Student: The target is an archaeal flavodoxin: MVFLLNKALIVYYDESSFTKPKNNQQKKVSNEEKVVLELKKLLEEKKFLVDTLNLVPTKKLHLKDQFKKEKEITLSNKMPELNNYKLVLIGTPIVGAMTSSPVINSFIRKITFNSKKTKPLFVMYSTGILHGFELKKLTSLLSMKGIKPIDSASFCSMFEFDSKKLVEVKNFFNRFFEKI
The starting design is a 64-residue minibinder: MTVKERIASYAREAAERARANPDNMEEVGSRFAESVVGEFNPEDAYELELAIVRAVQKVRRDLQ

The predicted pose of the binder on its target:
């Protein structure tokens, strides 16, 4: 029997990763990346192998154009073989009109499965400044793919994430991990 | 009133609410934004959200 490792994939979109830091300015970890790093750490403590996938659109578009051209967005990333994972986490930034990122939406629209293999469990979360409709949007998109996520949460702050916000991430992890 | 003027007015109001509630600026600003965002198309709603966030962030900086 082949060893089946507990593997998780964290899919996210950190737009700040494509912005040049100003001269001599220290590169700052975004709130999106802070959540990814915390979830990865917690999964690794549970003996998961964790892959992360920061989505890279083939063209850099301003947010307004991303909304107008959502169905035309293509990704430079190689689409992962999702059937290789026990768990897939999808994290979206909360963007204009308080909704999910068009970049994340484009990834979801491209999801396919090998029907002969077990599908992963899905968890979704959002990061941002203001709460919105992003989780409902993600639920709708995943439903069109026959996917019902087992849990979701939103992590919002108008300020830099602090230890209190990371406790919220840990509490979310403990909650959904009981279901896998 | 123009859309730009409305956004600026809402950002000022968000700042006033944040100043009145210094221990809870984030929740106050967030709930106010949620209460008005539906008045705008998606592109203008984004600008509104940014303006409110900048205003509340400035209030916090000014009070530190």
């Amino acid at each position: 029997m082949v060893f089946l490792l507990n593997k998780a994939l964290i899919v996210y979109y950190d737009e700040s990763s494509f912005t040049k830091p100003k001269n001599n300015q220290q590169k700052k970890v975004s709130n999106e990346e802070k959540v990814v790093l915390e979830l990865k750490k917690l999964l690794e403590e549970k003996k998961f192998l964790v892959d992360t996938l920061n989505l890279v659109p083939t063209k850099k578009l301003h947010l307004k154009d991303q909304f107008k051209k959502e169905k035309e967005i293509t990704l430079s990333n190689k689409m992962p073989e999702l059937n290789n994972y026990k768990l897939v986490l999808i994290g979206t930034p909360i963007v204009g009109a308080m909704t999910s990122s068009p970049v994340i939406n484009s990834f979801i629209r491209k999801i396919t499965f090998n029907s002969k293999k077990t599908k992963p469990l899905f968890v979704m979360y959002s990061t941002g400044i203001l709460h919105g409709f992003e989780l409902k949007k993600l639920t709708s998109l995943l439903s069109m793919k026959g996917i019902k996520p087992i849990d979701s949460a939103s992590f919002c702050s108008m300020f830099e994430f602090d230890s209190k916000k990371l406790v919220e991430v840990k509490n979310f992890f403990n909650r959904f991990f009981e279901k896998i | 009133m123009t859309v730009k003027e409305r956004i600026a007015s809402y950002a000022r109001e968000a700042a006033e609410r944040a100043r009145a509630n210094p221990d809870n600026m984030e929740e106050v600003g967030s709930r106010f934004a949620e209460s008005v965002v539906g008045e705008f198309n998606p592109e203008d709603a984004y600008e509104l959200e940014l303006a409110i966030v900048r205003a509340v962030q400035k209030v916090r900086r000014d009070l530190q």
Where do they meet?

Tutor: The binder's second and third helices face a largely hydrophobic surface around target residues I94 to M98, I129 to F133 and S157 to E160, with L63 nearby. All structures and outcomes here are computed, with no experimental check. Each variant is compared with the parent, the best design so far.

Student: Binder E43 rests against target K64. What would you anticipate from E43->I?

Tutor: Essentially no change in predicted binding. Isoleucine reaches target L63 as well as K64, but binder E49 loses target M98. The parent stays.

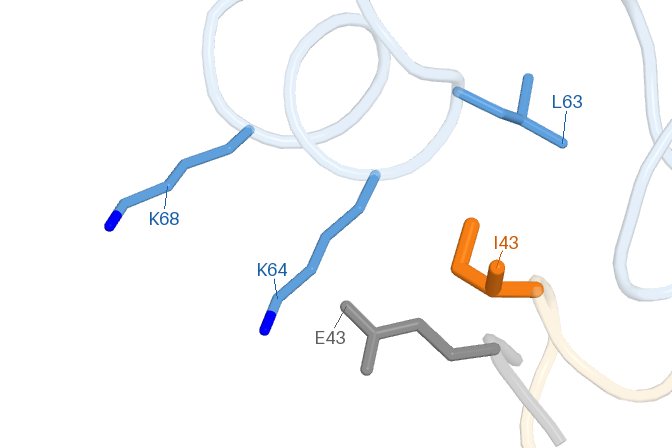
E43->I near target L63, K64 and K68, with the old side chain gray, the new one orange and target residues blue. In every panel, a dashed line is a polar contact in that particular model; some don't hold up in repeat predictions, and the text doesn't count them.

Student: Binder A45 only grazes target A97. Does A45->I strengthen the hold?

Tutor: No, predicted binding stays roughly where it was. The variant's pose is too uncertain to interpret.

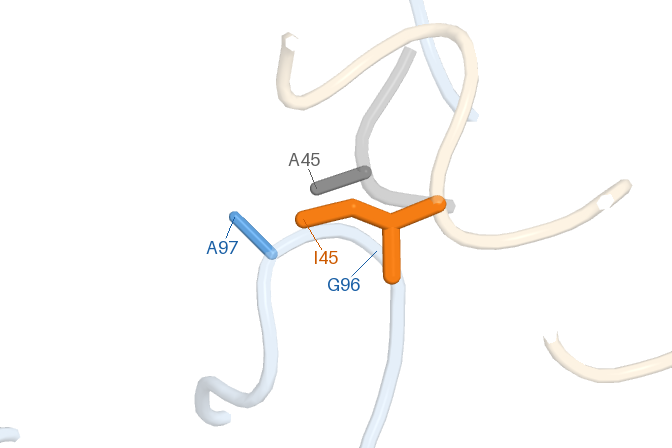
A45->I beside target G96 and A97.

Student: Binder E34 brushes target M98 and H131, while E49 lies against M98 and L130. Would E34->K with E49->Y make the binder better?

Tutor: Probably not; it looks unchanged. K34 finds no lasting contact, and Y49 meets the same residues as the glutamate. Neither is kept.

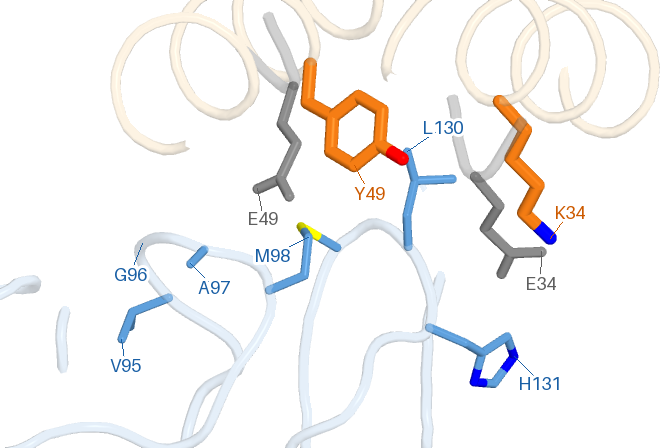
E49->Y and E34->K, with target M98, L130 and H131.

Student: Would E49->S alone, at that spot against target M98 and L130, count as affinity maturation?

Tutor: Yes, predicted affinity rises greatly, and this becomes the parent. Serine keeps L130 and gives up M98, while binder Y46 gains target V95 and M98, and binder P42 gains F133. Removing a long, charged side chain from a hydrophobic patch may let the helix settle better.

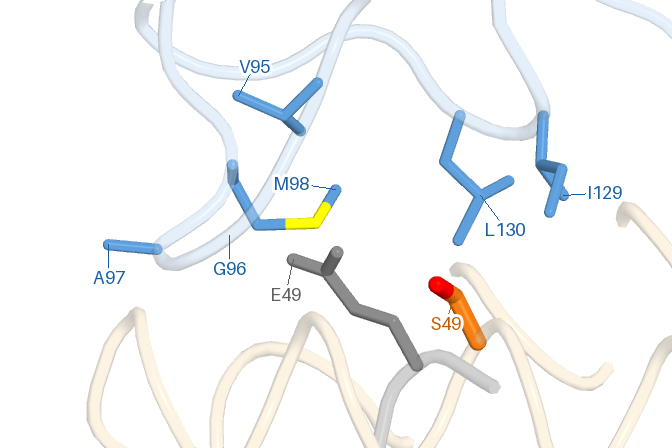
E49->S near target M98, I129 and L130.

Student: Binder Y46 now covers target V95, G96 and M98. Could Y46->L weaken the interaction?

Tutor: Yes, it likely weakens it. Leucine keeps V95 but shifts toward target L63 and F67, and binder P42 loses A97 and F133. The broad ring probably helps seat this end of the helix, so tyrosine stays.

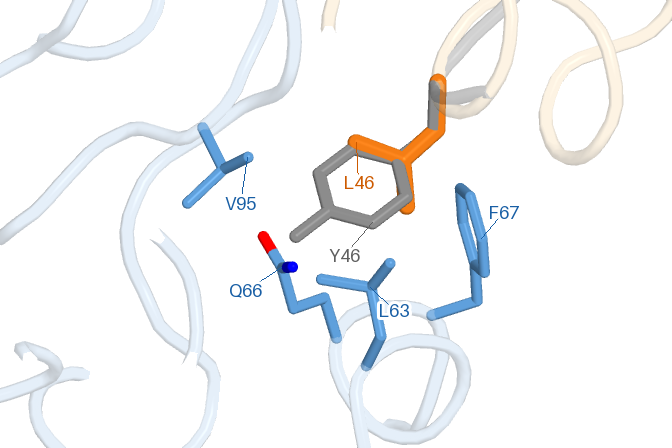
Y46->L near target L63, F67 and V95, with the old binder laid onto the new pose.

Student: Binder P42 sits against target A97 and F133. What would you expect from P42->E?

Tutor: A steep predicted decline, with no reliable pose. Proline plausibly offers a compact nonpolar surface and a rigid start to the third helix, and glutamate offers neither.

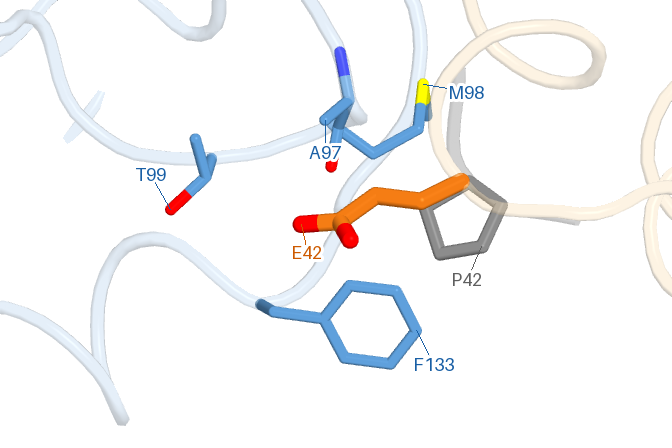
P42->E near target A97 and F133, with the variant laid onto the parent's pose.

Student: Binder E26 hydrogen-bonds to target S157 and touches F159. Does E26->N strengthen the hold?

Tutor: Yes, predicted binding is far stronger, giving a new parent. Asparagine keeps both contacts and adds a hydrogen bond to the target's M158 backbone. Elsewhere, binder V37 gains L130 and A45 gains M98. Glutamate makes that backbone bond in the starting design too, so the advantage may lie in asparagine being shorter and uncharged.

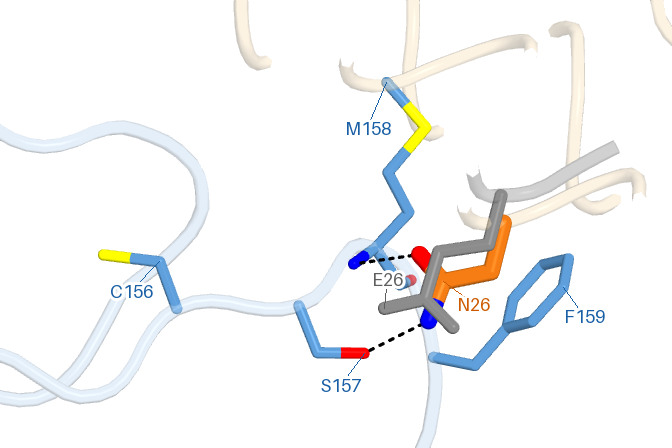
E26->N beside target S157, M158 and F159.

Student: With binder V37 against target L130, would V37->W make the binder better?

Tutor: Probably not; it looks worse. Tryptophan trades L130 for target F133, perhaps because it is too large for valine's place. Valine stays.

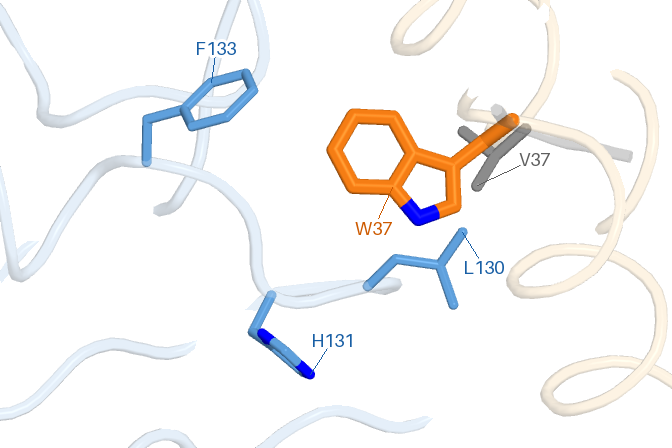
V37->W near target L130, H131 and F133.

Student: Binder S30 skims target L130 and M158, and Y46 covers V95, G96 and M98. Would S30->A with Y46->D mature affinity?

Tutor: No, predicted affinity erodes severely. A30 remains marginal, D46 hardly reaches the target, and binder N26 loses its bond to S157. Replacing the ring with a short acid is the likelier cause, given the leucine result, though this pair cannot prove it.

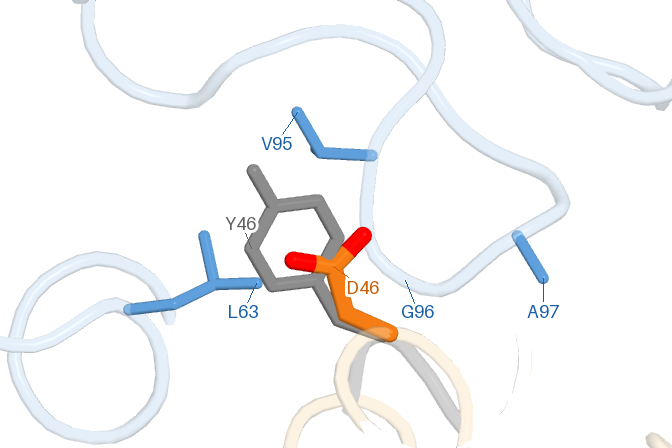
Y46->D near target V95, G96 and A97, with the old binder laid onto the new pose.

Student: Binder S49 nestles against target I129 and L130. Could S49->N weaken the interaction?

Tutor: Yes, it is predicted to weaken it greatly. Asparagine touches M98 and L130, as the original glutamate does, while binder V37, P42 and A45 each lose a contact. Even a neutral amide seems too big here, so serine stays.

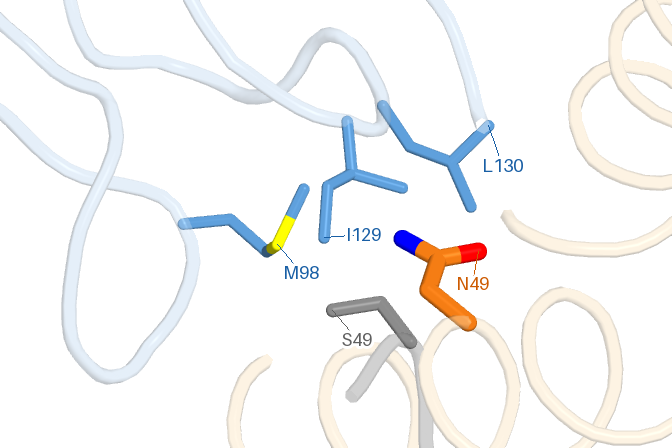
S49->N among target M98, I129 and L130.

Student: Binder V53 contacts target I129 and M158. What would you anticipate from V53->A?

Tutor: A predicted improvement, and a new parent. Alanine touches the same residues, so the contacts don't explain it. It may fit more comfortably, and it generally favors a helix more than valine does.

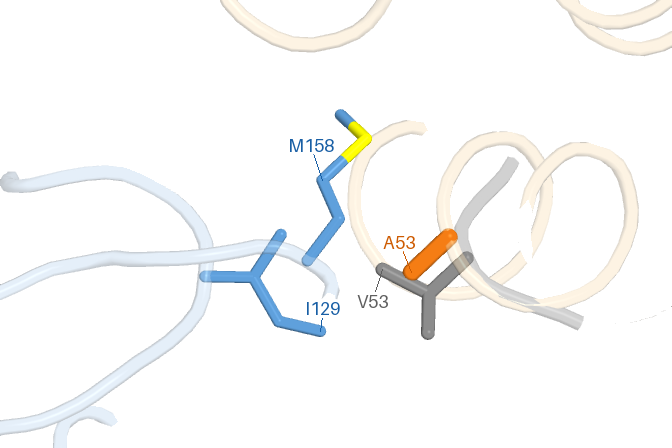
V53->A beside target I129 and M158.

Student: Binder R31 has no stable target contact, and V56 leans on target M158 and F159. Does R31->S with V56->L strengthen the hold?

Tutor: Yes, predicted binding strengthens, and both carry forward. S31 also makes no lasting contact, while L56 keeps both partners. Leucine may fill that hydrophobic space better, but the credit cannot be divided between the substitutions.

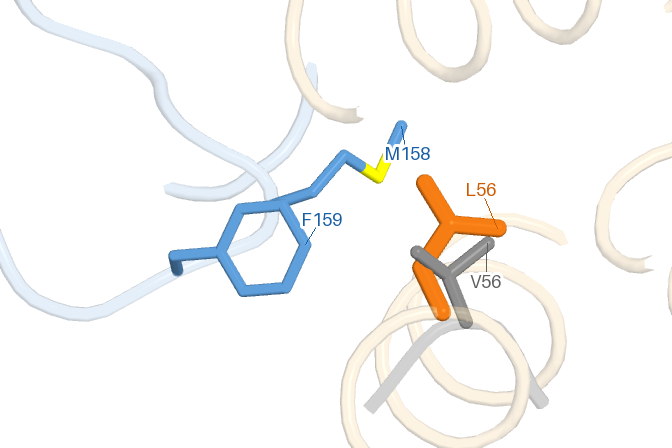
V56->L against target M158 and F159.

Student: Binder N26 bonds to target S157 and the M158 backbone, and P42 rests on A97 and F133. Would N26->E with P42->G make the binder better?

Tutor: Probably not; it looks far worse. E26 keeps S157 but loses the backbone bond, and G42 merely brushes target G96 to M98. Both may contribute, since one undoes an earlier gain and the other removes proline's ring.

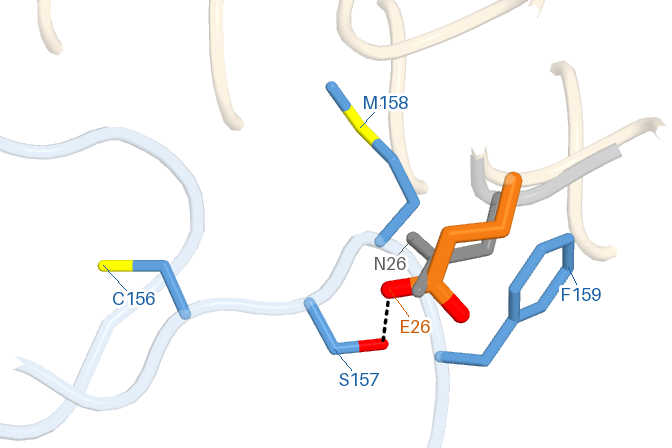
N26->E beside target S157, M158 and F159.

Student: Binder E34 now lightly touches target L130 and H131. Would E34->Y mature affinity?

Tutor: No, predicted affinity stays flat. Tyrosine lies against both and hydrogen-bonds to the H131 backbone, yet these added contacts bring no evident benefit. The parent stays.

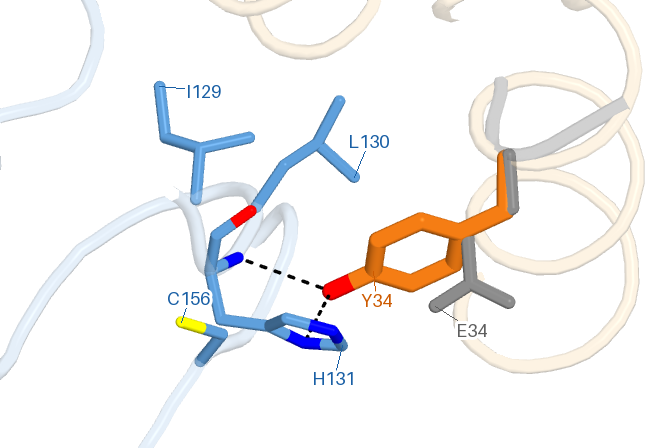
E34->Y near target L130 and H131.

Student: Binder A45 contacts target M98. Could A45->W weaken the interaction?

Tutor: Yes, it likely does. Tryptophan adds target A97, and binder Y46 gains a backbone hydrogen bond with G96, but Y46 loses M98 and P42 loses F133. The large ring seems to displace its neighbors, so alanine stays.

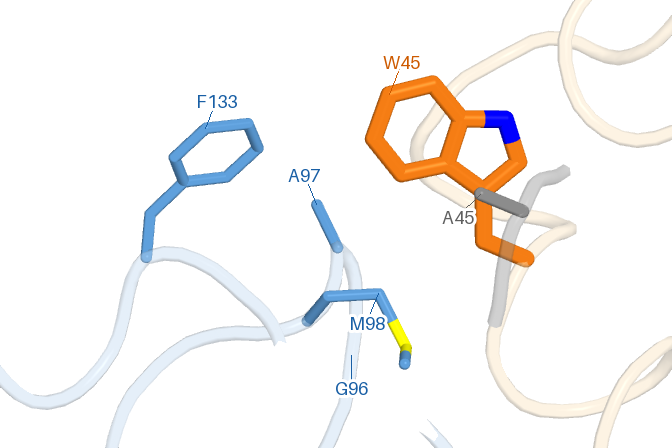
A45->W near target A97, M98 and F133.

Student: Binder N26 bonds to target S157 and M158, and S49 meets I129 and L130. What would you expect from N26->E with S49->E?

Tutor: A large predicted decline. E26 makes both hydrogen bonds and E49 retains serine's partners, but binder A45 and Y46 lose M98, and P42 loses F133. This reverses two earlier gains, and suggests that size and charge matter even when the immediate partners are the same.

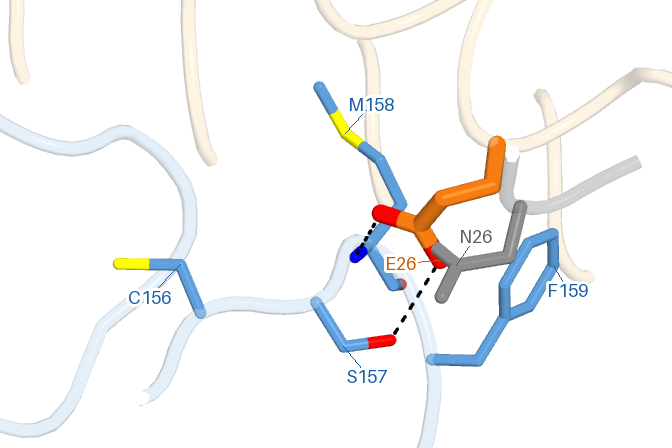
N26->E with target S157, M158 and F159.

Student: Binder Q57 hydrogen-bonds to the target's M158 backbone and touches F159. Does Q57->L strengthen the hold?

Tutor: No, predicted binding stays about level. Leucine keeps F159 and loses the bond, which therefore seems dispensable or offset by nonpolar contact. Glutamine stays.

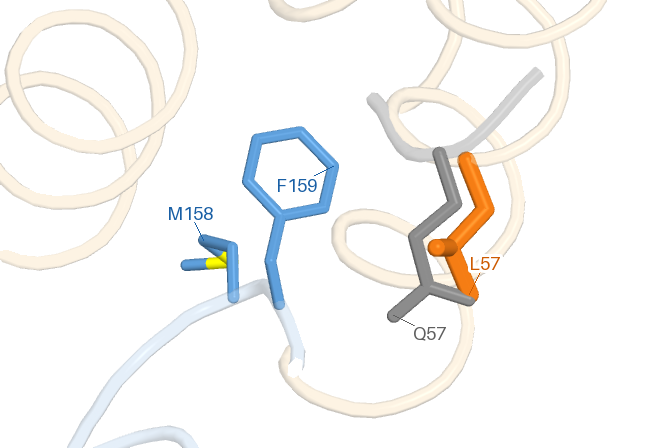
Q57->L beside target M158 and F159.

Student: Which design comes out best overall?

Tutor: The one carrying E26->N, R31->S, E49->S, V53->A and V56->L. It is predicted to bind far better than the start, with a confidently modelled interface: MTVKERIASYAREAAERARANPDNMNEVGSSFAESVVGEFNPEDAYELSLAIARALQKVRRDLQ

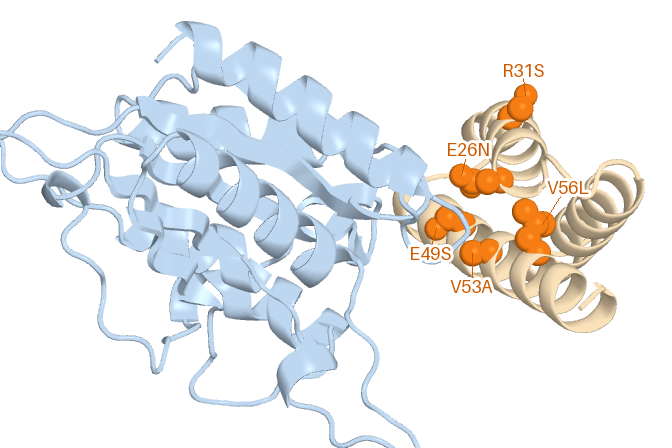
The final complex, with the target pale blue, the binder pale orange and side chains that differ from the start as orange spheres.

Student: So what does this target want from a binder?

Tutor: The predictions favor a close fit along the third helix. At one end, rigid P42 meets target A97 and F133, and aromatic Y46 covers V95, G96 and M98. In the middle, small residues suit target I129, L130 and M158: serine at binder position 49 and alanine at 53.

At the other end, binder M25, L56, Q57 and R60 gather around target F159, with R60 also forming a salt bridge to E160, though M25 and R60 are never varied. From the second helix, short, neutral N26 bonds to target S157 and the M158 backbone.

The predictions argue against glutamate at binder position 26, side chains larger than serine at 49, tryptophan at 37 or 45, and giving up P42 or Y46. Extra contacts from 34 or 43 bring no predicted gain.